# Side-chain changes in a minibinder against a PadR family protein

The target is a transcription regulator PadR N-terminal domain-containing protein, or possibly one domain of it: MLDTVVLRVLCDGDNYGFGIMQHLMSRLGDDGAVLKGSTVYPLLHRLEDRGYVESYWRSGKRGTDRKYYRITKAGRACLTQRKKDWRQVARIVRRLVLSH

The starting design is a 93-residue minibinder: PSQAELLAELRALLAEAQARAAEIRRLLEEYGGDPEVDRIIKEMALDAMEDLEKKMIDIVAQIKITPEVQIIFERVDDAIQILFRILDIIKAR

Predicted starting complex, target first:
């Protein structure tokens, strides 16, 4: 779930670890409980290992490099499939819980 | 907590992040190369990233973001980037 959200954030542009965290906190607001027990930095490492994101080092003006991430074609395909899966689950829950 | 207390927590987090990143880098430099040692160092780096980020999230949720606060968070991220470099070194082996 968090991996889907991180991939979606990266569709808006390349970003670094803290920048992604800020974006998530800004967008989730009170729903930030979804991040409870889940962290972005280890997730980015795993997403890169899976080929869903790629990283590059960007030179900072303070003389420190910063690791940026971009979503790959495989990451976009994964996001698209995850959206379809979630829509299907939502339809099932609506039928079983909310239908009449 | 007050803004002053949250800022003190953030400065303490920066010091912790820098210390943990430096220690893990020292272990890699001193003992790295053996696959079992490298696996342990990798786990330490990933655990440190998770632990540091959880503390960052707690502070970010409460603190007023000023330019000064933003700079300190970016310095914490810089310390975490040392952990990423460690992971890159291990991966290249």
């Amino acid at each position: 779930m968090l991996d889907t959200v991180v991939l979606r954030v990266l569709c808006d542009g390349d970003n670094y670890g803290f920048g992604i965290m800020q974006h998530l906190m800004s967008r989730l607001g009170d729903d930030g409980a979804v991040l409870k027990g889940s962290t972005v930095y280890p997730l980015l490492h795993r997403l890169e290992d899976r080929g869903y994101v790629e990283s590059y080092w960007r030179s900072g003006k303070r003389g420190t490099d910063r690791k940026y991430y971009r979503i790959t074609k495989a990451g976009r395909a994964c996001l698209t499939q995850r959206k379809k899966d979630w829509r299907q689950v939502a339809r099932i829950v609506r039928r079983l819980v909310l239908s009449h | 907590p007050s803004q002053a207390e949250l800022l003190a927590e953030l400065r303490a987090l920066l010091a912790e992040a820098q210390a943990r990143a430096a220690e893990i880098r020292r272990l890699l430099e001193e003992y790295g190369g053996d696959p079992e040692v490298d696996r342990i160092i990798k786990e330490m780096a990933l655990d440190a990233m998770e632990d540091l980020e959880k503390k960052m999230i707690d502070i970010v949720a409460q603190i007023k973001i000023t330019p000064e606060v933003q700079i300190i968070f970016e310095r914490v991220d810089d310390a975490i980037q040392i952990l990423f470099r460690i992971l890159d070194i291990i991966k290249a082996r």

The site includes target helix residues F18, M21, Q22, M25, Y41, P42 and H45, a loop from K36 to T39, and strands carrying W57, R66 and K67. The binder meets this surface with its second and third helices. All structures and outcomes here are computed predictions, untested by experiment.

Each design is made from the template, the best sequence so far, and compared with it. The starting design is the first template.

## Design 1: I80L

I80L leaves predicted affinity about the same. Binder I80, in helix 3, rests against target Y41, and leucine keeps that contact. The ring appears to accept either of these equally sized hydrophobic side chains. The template keeps isoleucine.

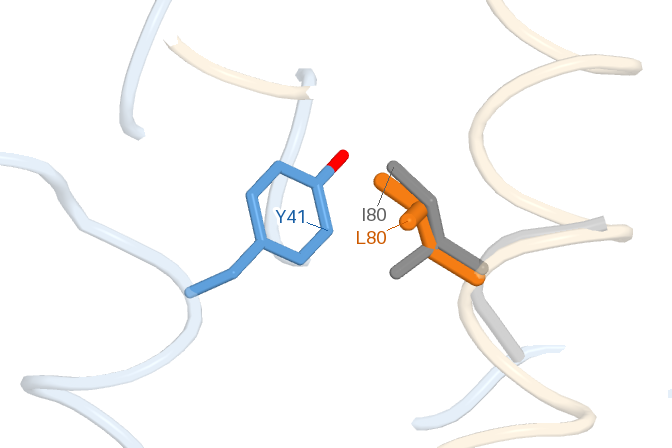
Binder change I80L beside target Y41, with the old side chain in gray, the new one in orange and the target in blue. In every panel, a dashed line is a polar contact in that particular model; the text follows the consensus of the predictions, so the two can differ.

## Design 2: E53M + L87T

E53M + L87T is predicted to weaken binding greatly. In the template, binder E53 in helix 2 touches target M21 and T39 and hydrogen-bonds to the backbone of V40 and Y41, while binder L87 in helix 3 meets target H45. The new complex cannot be modelled reliably. Methionine may cover polar backbone groups without satisfying them, but its effect cannot be separated from that of threonine. Neither change is kept.

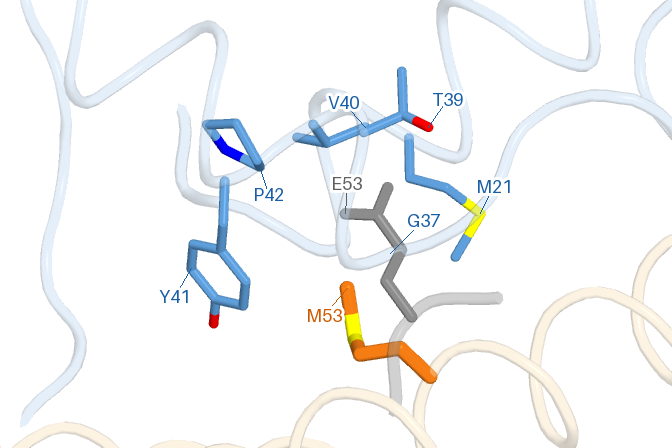
Binder change E53M near target M21, T39, V40 and Y41.

## Design 3: L46V + R85L

Predicted affinity is lower with L46V + R85L. Binder L46, in helix 2, originally lies against target H45, and binder R85, in helix 3, against target W57. Both replacements are shorter and might fail to reach those rings, although the binder's placement is too uncertain to tell. The template stands.

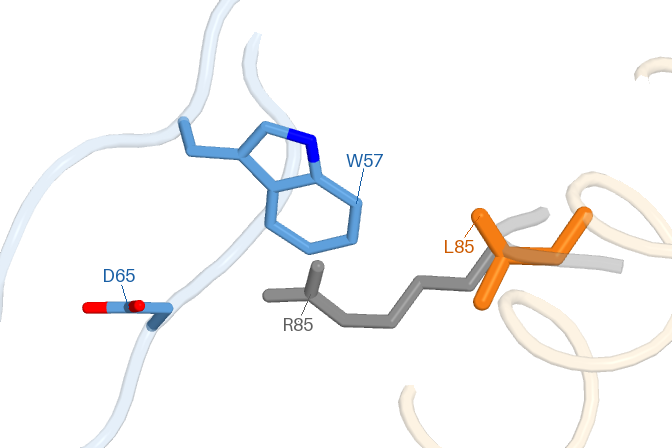
Binder change R85L with target W57 and D65.

## Design 4: E50D + L87Y + D88P

With E50D + L87Y + D88P, the modelled interaction gets weaker. In the template, binder E50 touches target T39, binder L87 touches target H45, and binder D88 forms a salt bridge with target K67. No dependable arrangement emerges for the variant. Proline removes a charge and may distort helix 3, but any of the changes could contribute, and all are dropped.

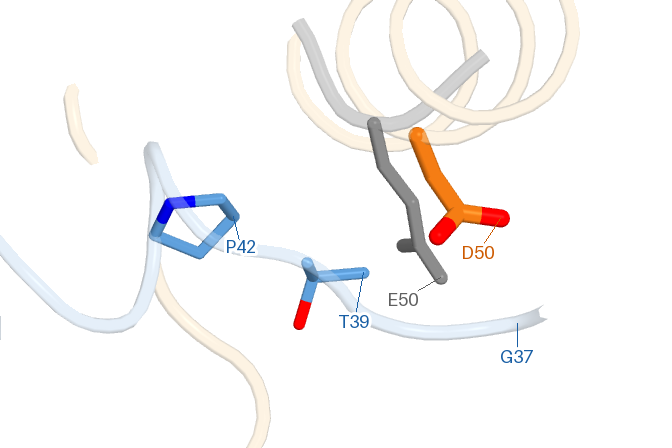
Binder change E50D with target G37, T39 and P42.

## Design 5: I80Q

I80Q is expected to reduce affinity. It puts a polar amide where binder I80 offers a hydrocarbon surface to target Y41. The new contacts are uncertain, but the contrast with leucine suggests that this position prefers a nonpolar side chain of moderate size. The template is unchanged.

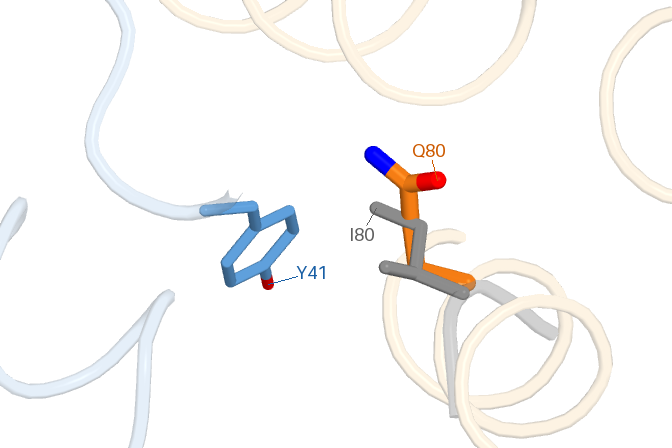
Binder change I80Q next to target Y41.

## Design 6: E53V

Predicted affinity is far lower with E53V, which is discarded. The model gives no trustworthy placement for this binder, but a valine side chain cannot reproduce the hydrogen bonds from binder E53 to the backbone of target V40 and Y41. This single change supports the inference that a hydrophobic side chain is poorly suited to that polar stretch of backbone.

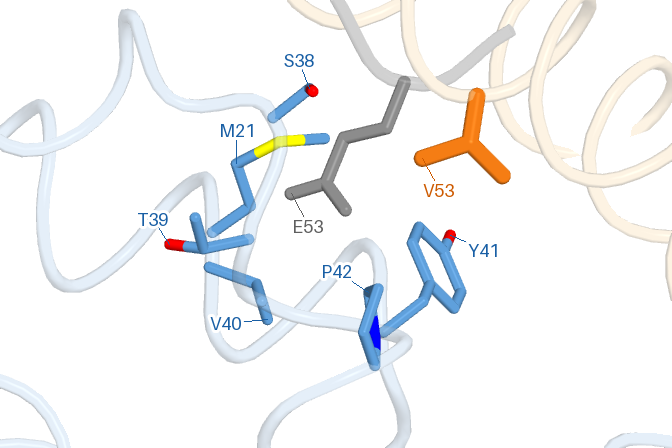
Binder change E53V among target M21, S38, T39, V40, Y41 and P42.

## Design 7: K42R + R85H + D88S

K42R + R85H + D88S is predicted to weaken binding. Binder K42, in helix 2, only grazes target H45, whereas binder R85 leans on target W57 and binder D88 pairs with target K67. Serine cannot preserve that charge pair, which is one possible cause. With combined changes and no reliable geometry, the explanation stays open. None is carried forward.

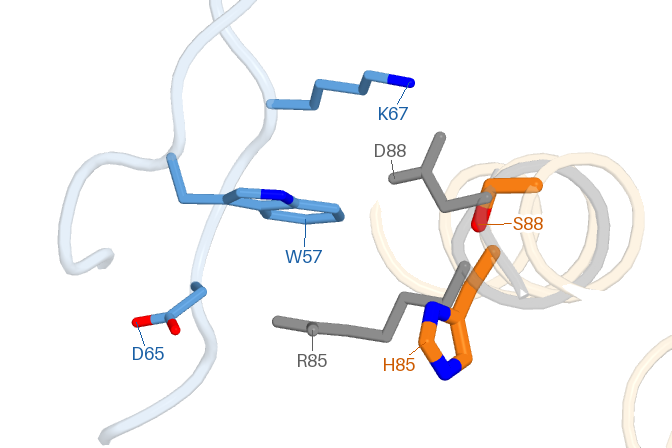
Binder changes R85H + D88S with target W57, D65 and K67.

## Design 8: V60Y

V60Y is expected to enhance affinity greatly. Binder V60, in helix 2, reaches only target M25. Tyrosine retains that contact, extends across target F18, M21 and Q22, and hydrogen-bonds to Q22. Its ring probably covers hydrophobic surface that valine leaves open, while its hydroxyl suits a polar neighbour.

Elsewhere, binder E74 gains contact with target F18, binder Q81 hydrogen-bonds to the backbone of target K67, and binder E53 loses contact with target M21. This design becomes the template.

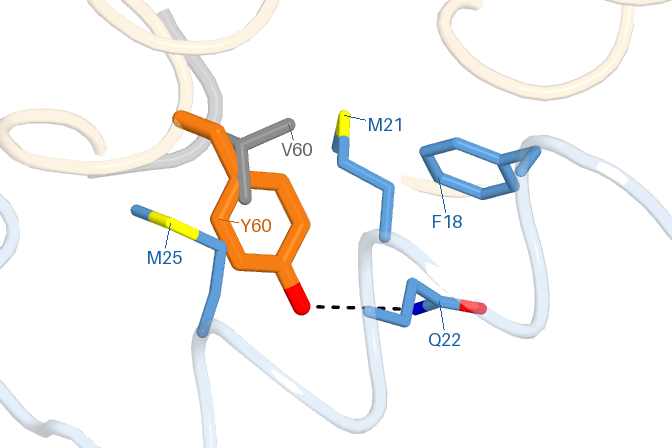
Binder change V60Y with target F18, M21, Q22 and M25.

## Design 9: R75N

R75N makes little difference to predicted affinity. Binder R75, in helix 3, has only marginal contact with target R62, whereas asparagine hydrogen-bonds to it. Binder E74 also gains a salt bridge with target R66. These polar interactions may do little more than replace interactions with water. The template retains arginine.

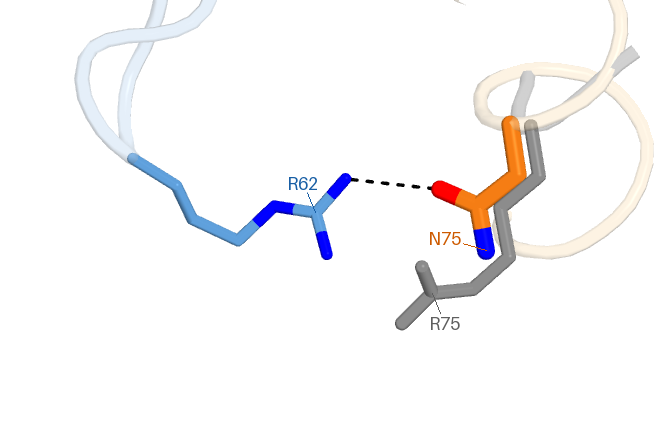
Binder change R75N beside target R62.

## Design 10: L87G

The modelled interaction gets weaker with L87G. Glycine gives up the contact between binder L87 and target H45. Binder L46, M49 and M56 also lose contact with target H45, Y41 and M21, respectively, although binder Q81 gains a hydrogen bond to target Y41. Leucine may help seat this end of the interface, and glycine may also loosen the helix. Leucine stays.

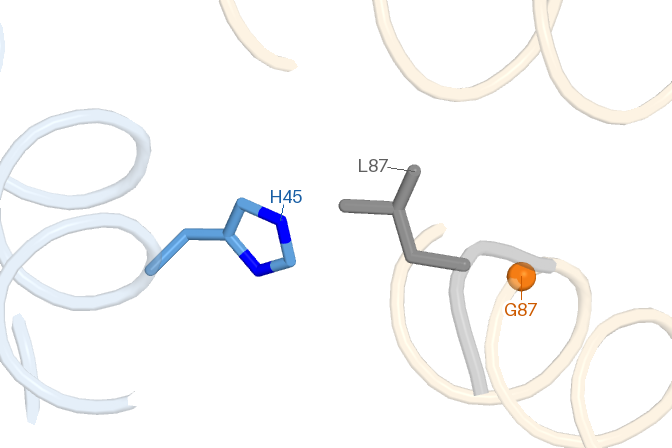
Binder change L87G beside target H45.

## Design 11: F84Y

Predicted affinity is essentially unchanged by F84Y. Binder F84, in helix 3, sits among target Y41, W57 and K67. Tyrosine preserves these contacts and adds a hydrogen bond to the backbone of target Y41. That bond perhaps only repays the cost of removing water from the hydroxyl. The change is not adopted.

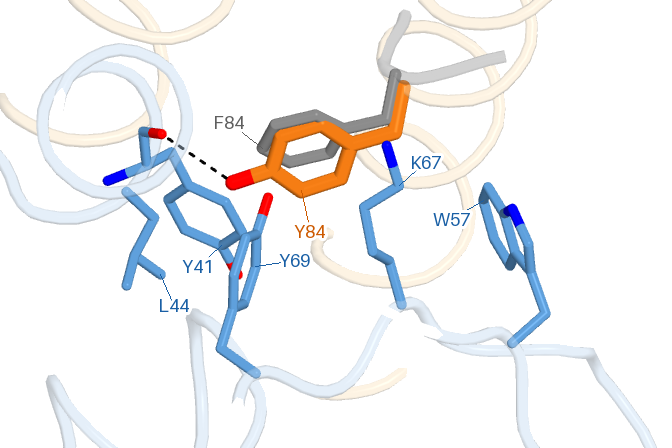
Binder change F84Y with target Y41, L44, W57, K67 and Y69.

## Design 12: I71D + I80L

I71D + I80L is predicted to strengthen binding. Binder I71, in helix 3, scarcely reaches target R62, but aspartate forms a salt bridge with it. Binder L80 meets target Y41, as isoleucine does. Meanwhile, binder E74 trades a backbone hydrogen bond with target R66 for a salt bridge, and binder D78 loses its bridge to that arginine.

Because I80L alone is neutral in design 1, the charge pair at binder D71 is the likelier cause, though that comparison uses an earlier template. Both changes enter the template.

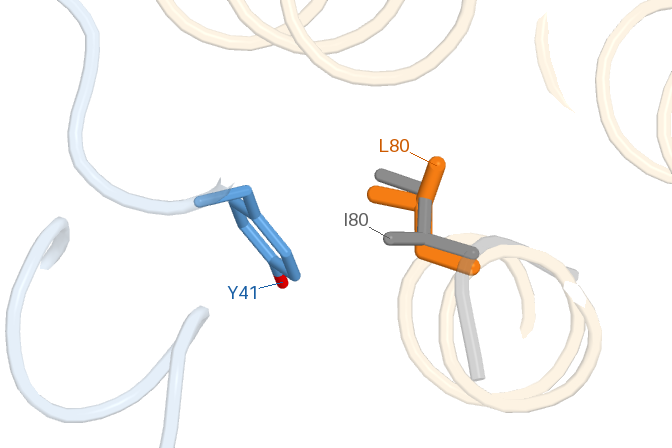
Binder change I80L against target Y41.

## Design 13: E53G + E74I + R75M

Predicted affinity is higher with E53G + E74I + R75M. Binder G53 gives up glutamate's hydrogen bonds and only brushes target S38, T39 and Y41. Binder I74 keeps contact with target F18 and exchanges salt bridges to target K61 and R66 for a backbone hydrogen bond to R66. Binder M75 makes no persistent contact.

Along helix 2, binder E50, K54 and M56 gain contacts with target P42, S38 and Y41, respectively, while binder M56 loses target M21 and binder I57 loses target M25. Glycine may let the helix settle without pressing a hydrophobic group against the target backbone, as valine presumably does. Isoleucine may also suit the target F18 ring. No change is isolated here, and all three pass into the template.

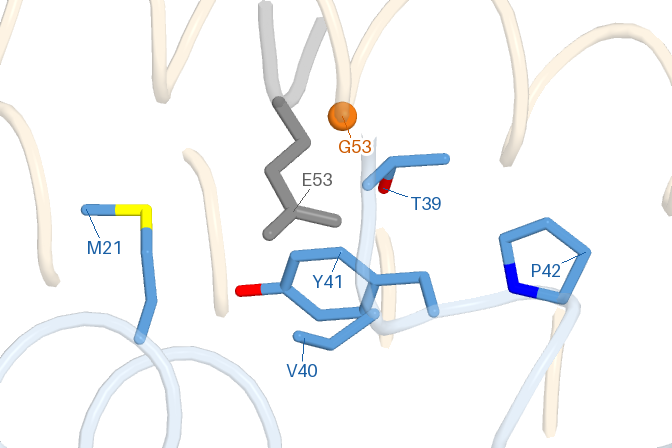
Binder change E53G near target M21, T39, V40, Y41 and P42.

## Design 14: D58E

With D58E, the modelled interaction is about as strong as before. Binder D58, in helix 2, lies against target K36 and hydrogen-bonds to the backbone of target G37. Glutamate keeps the lysine contact but loses the bond, which therefore seems dispensable when the negative charge remains. The template keeps aspartate.

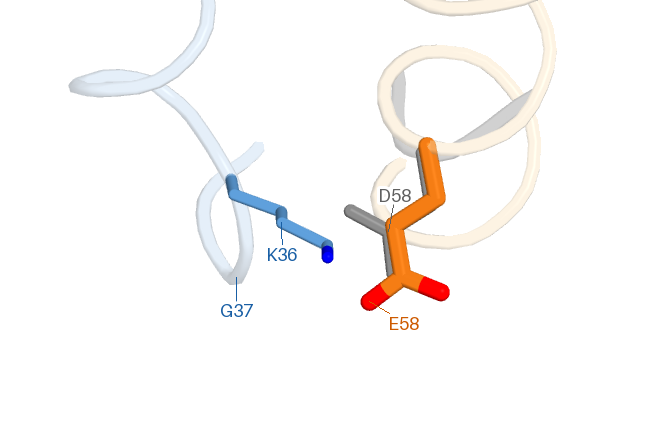
Binder change D58E with target K36 and G37.

## Design 15: G53L + I57Y + L80W

G53L + I57Y + L80W is expected to reduce affinity sharply. Binder L53 now presses on target G37 and Y41. Binder Y57 keeps isoleucine's contact with target M21, but exchanges target L35 for A33 and K36, with a hydrogen bond to the A33 backbone. Binder W80 still meets target Y41.

However, binder L46, M49 and E50 lose their respective contacts with target H45, Y41 and P42. The combined bulk may lever that part of helix 2 away from the target. The template stays as it is.

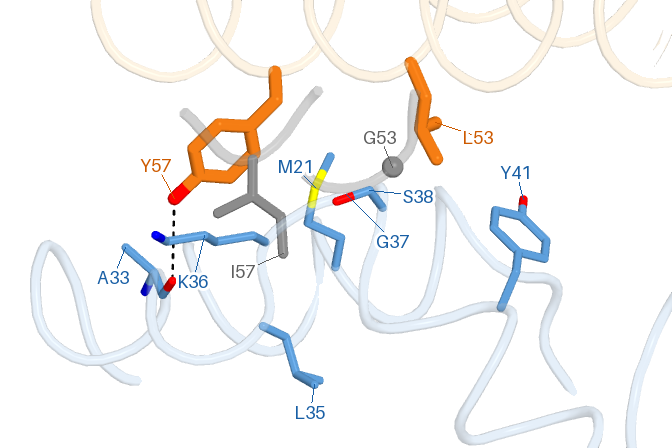
Binder changes G53L + I57Y with target M21, A33, L35, K36, G37 and Y41.

## Design 16: D58L + Q81Y

The modelled interaction gets much weaker with D58L + Q81Y. Binder L58 still touches target K36, but lacks aspartate's charge and its hydrogen bond to target G37. In helix 3, binder Y81 lies against target W57 and D65, giving up glutamine's contact with target R66 and its bond to the K67 backbone. The salt bridge from binder D77 to target R66 also disappears. Disrupted polar pairing at either position could explain the result, and neither change is kept.

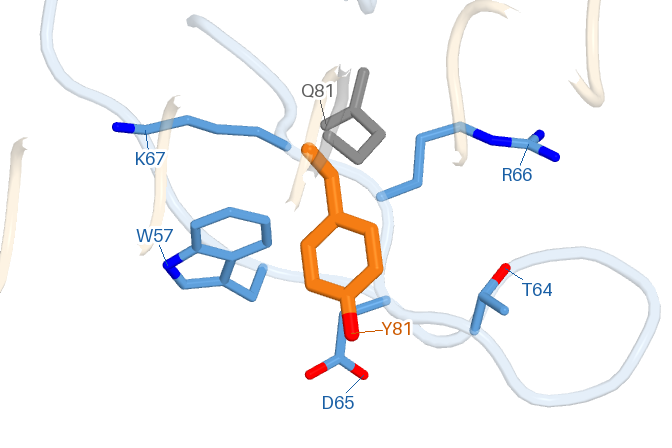
Binder change Q81Y with target W57, T64, D65, R66 and K67.

## The resulting binder

Design 13 is the best overall, with predicted affinity far higher than that of the start. It carries E53G + V60Y + I71D + E74I + R75M + I80L, and its interface is modelled with confidence.

Its sequence is: PSQAELLAELRALLAEAQARAAEIRRLLEEYGGDPEVDRIIKEMALDAMEDLGKKMIDIYAQIKITPEVQDIFIMVDDALQILFRILDIIKAR

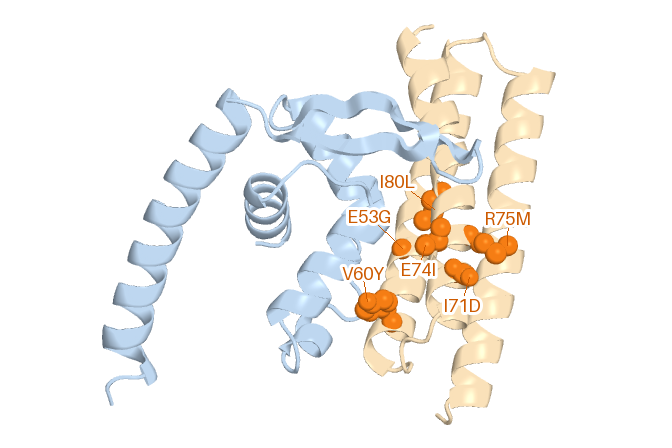
The whole final complex, with the target in pale blue, the binder in pale orange and side chains that differ from the start as orange spheres.

## What this target wants from a binder

The predictions favor hydrophobic coverage around target F18 and Y41, supported by polar contacts. The clearest preference is tyrosine at binder position 60, spanning target F18, M21, Q22 and M25. Target Y41 is suited by isoleucine or leucine at binder position 80 and phenylalanine or tyrosine at 84, alongside binder M49 and M56. Binder L46 and L87 cover target H45.

Acidic binder residues complement the target's basic side chains: D77 and D78 pair with target R66, and binder D88 with target K67. Binder Q81 bonds to the target backbone, and either acid serves at binder position 58. Binder D71 may help, although its bridge to target R62 is not among the final contacts.

At binder position 53, the predictions favor glutamate or, in company with I74 and M75, glycine, and they disfavor hydrophobic side chains. They also argue against glutamine at binder position 80, glycine at 87, simultaneous enlargement of 53, 57 and 80, and the pair D58L + Q81Y. An added hydrogen bond alone is no assurance of higher predicted affinity.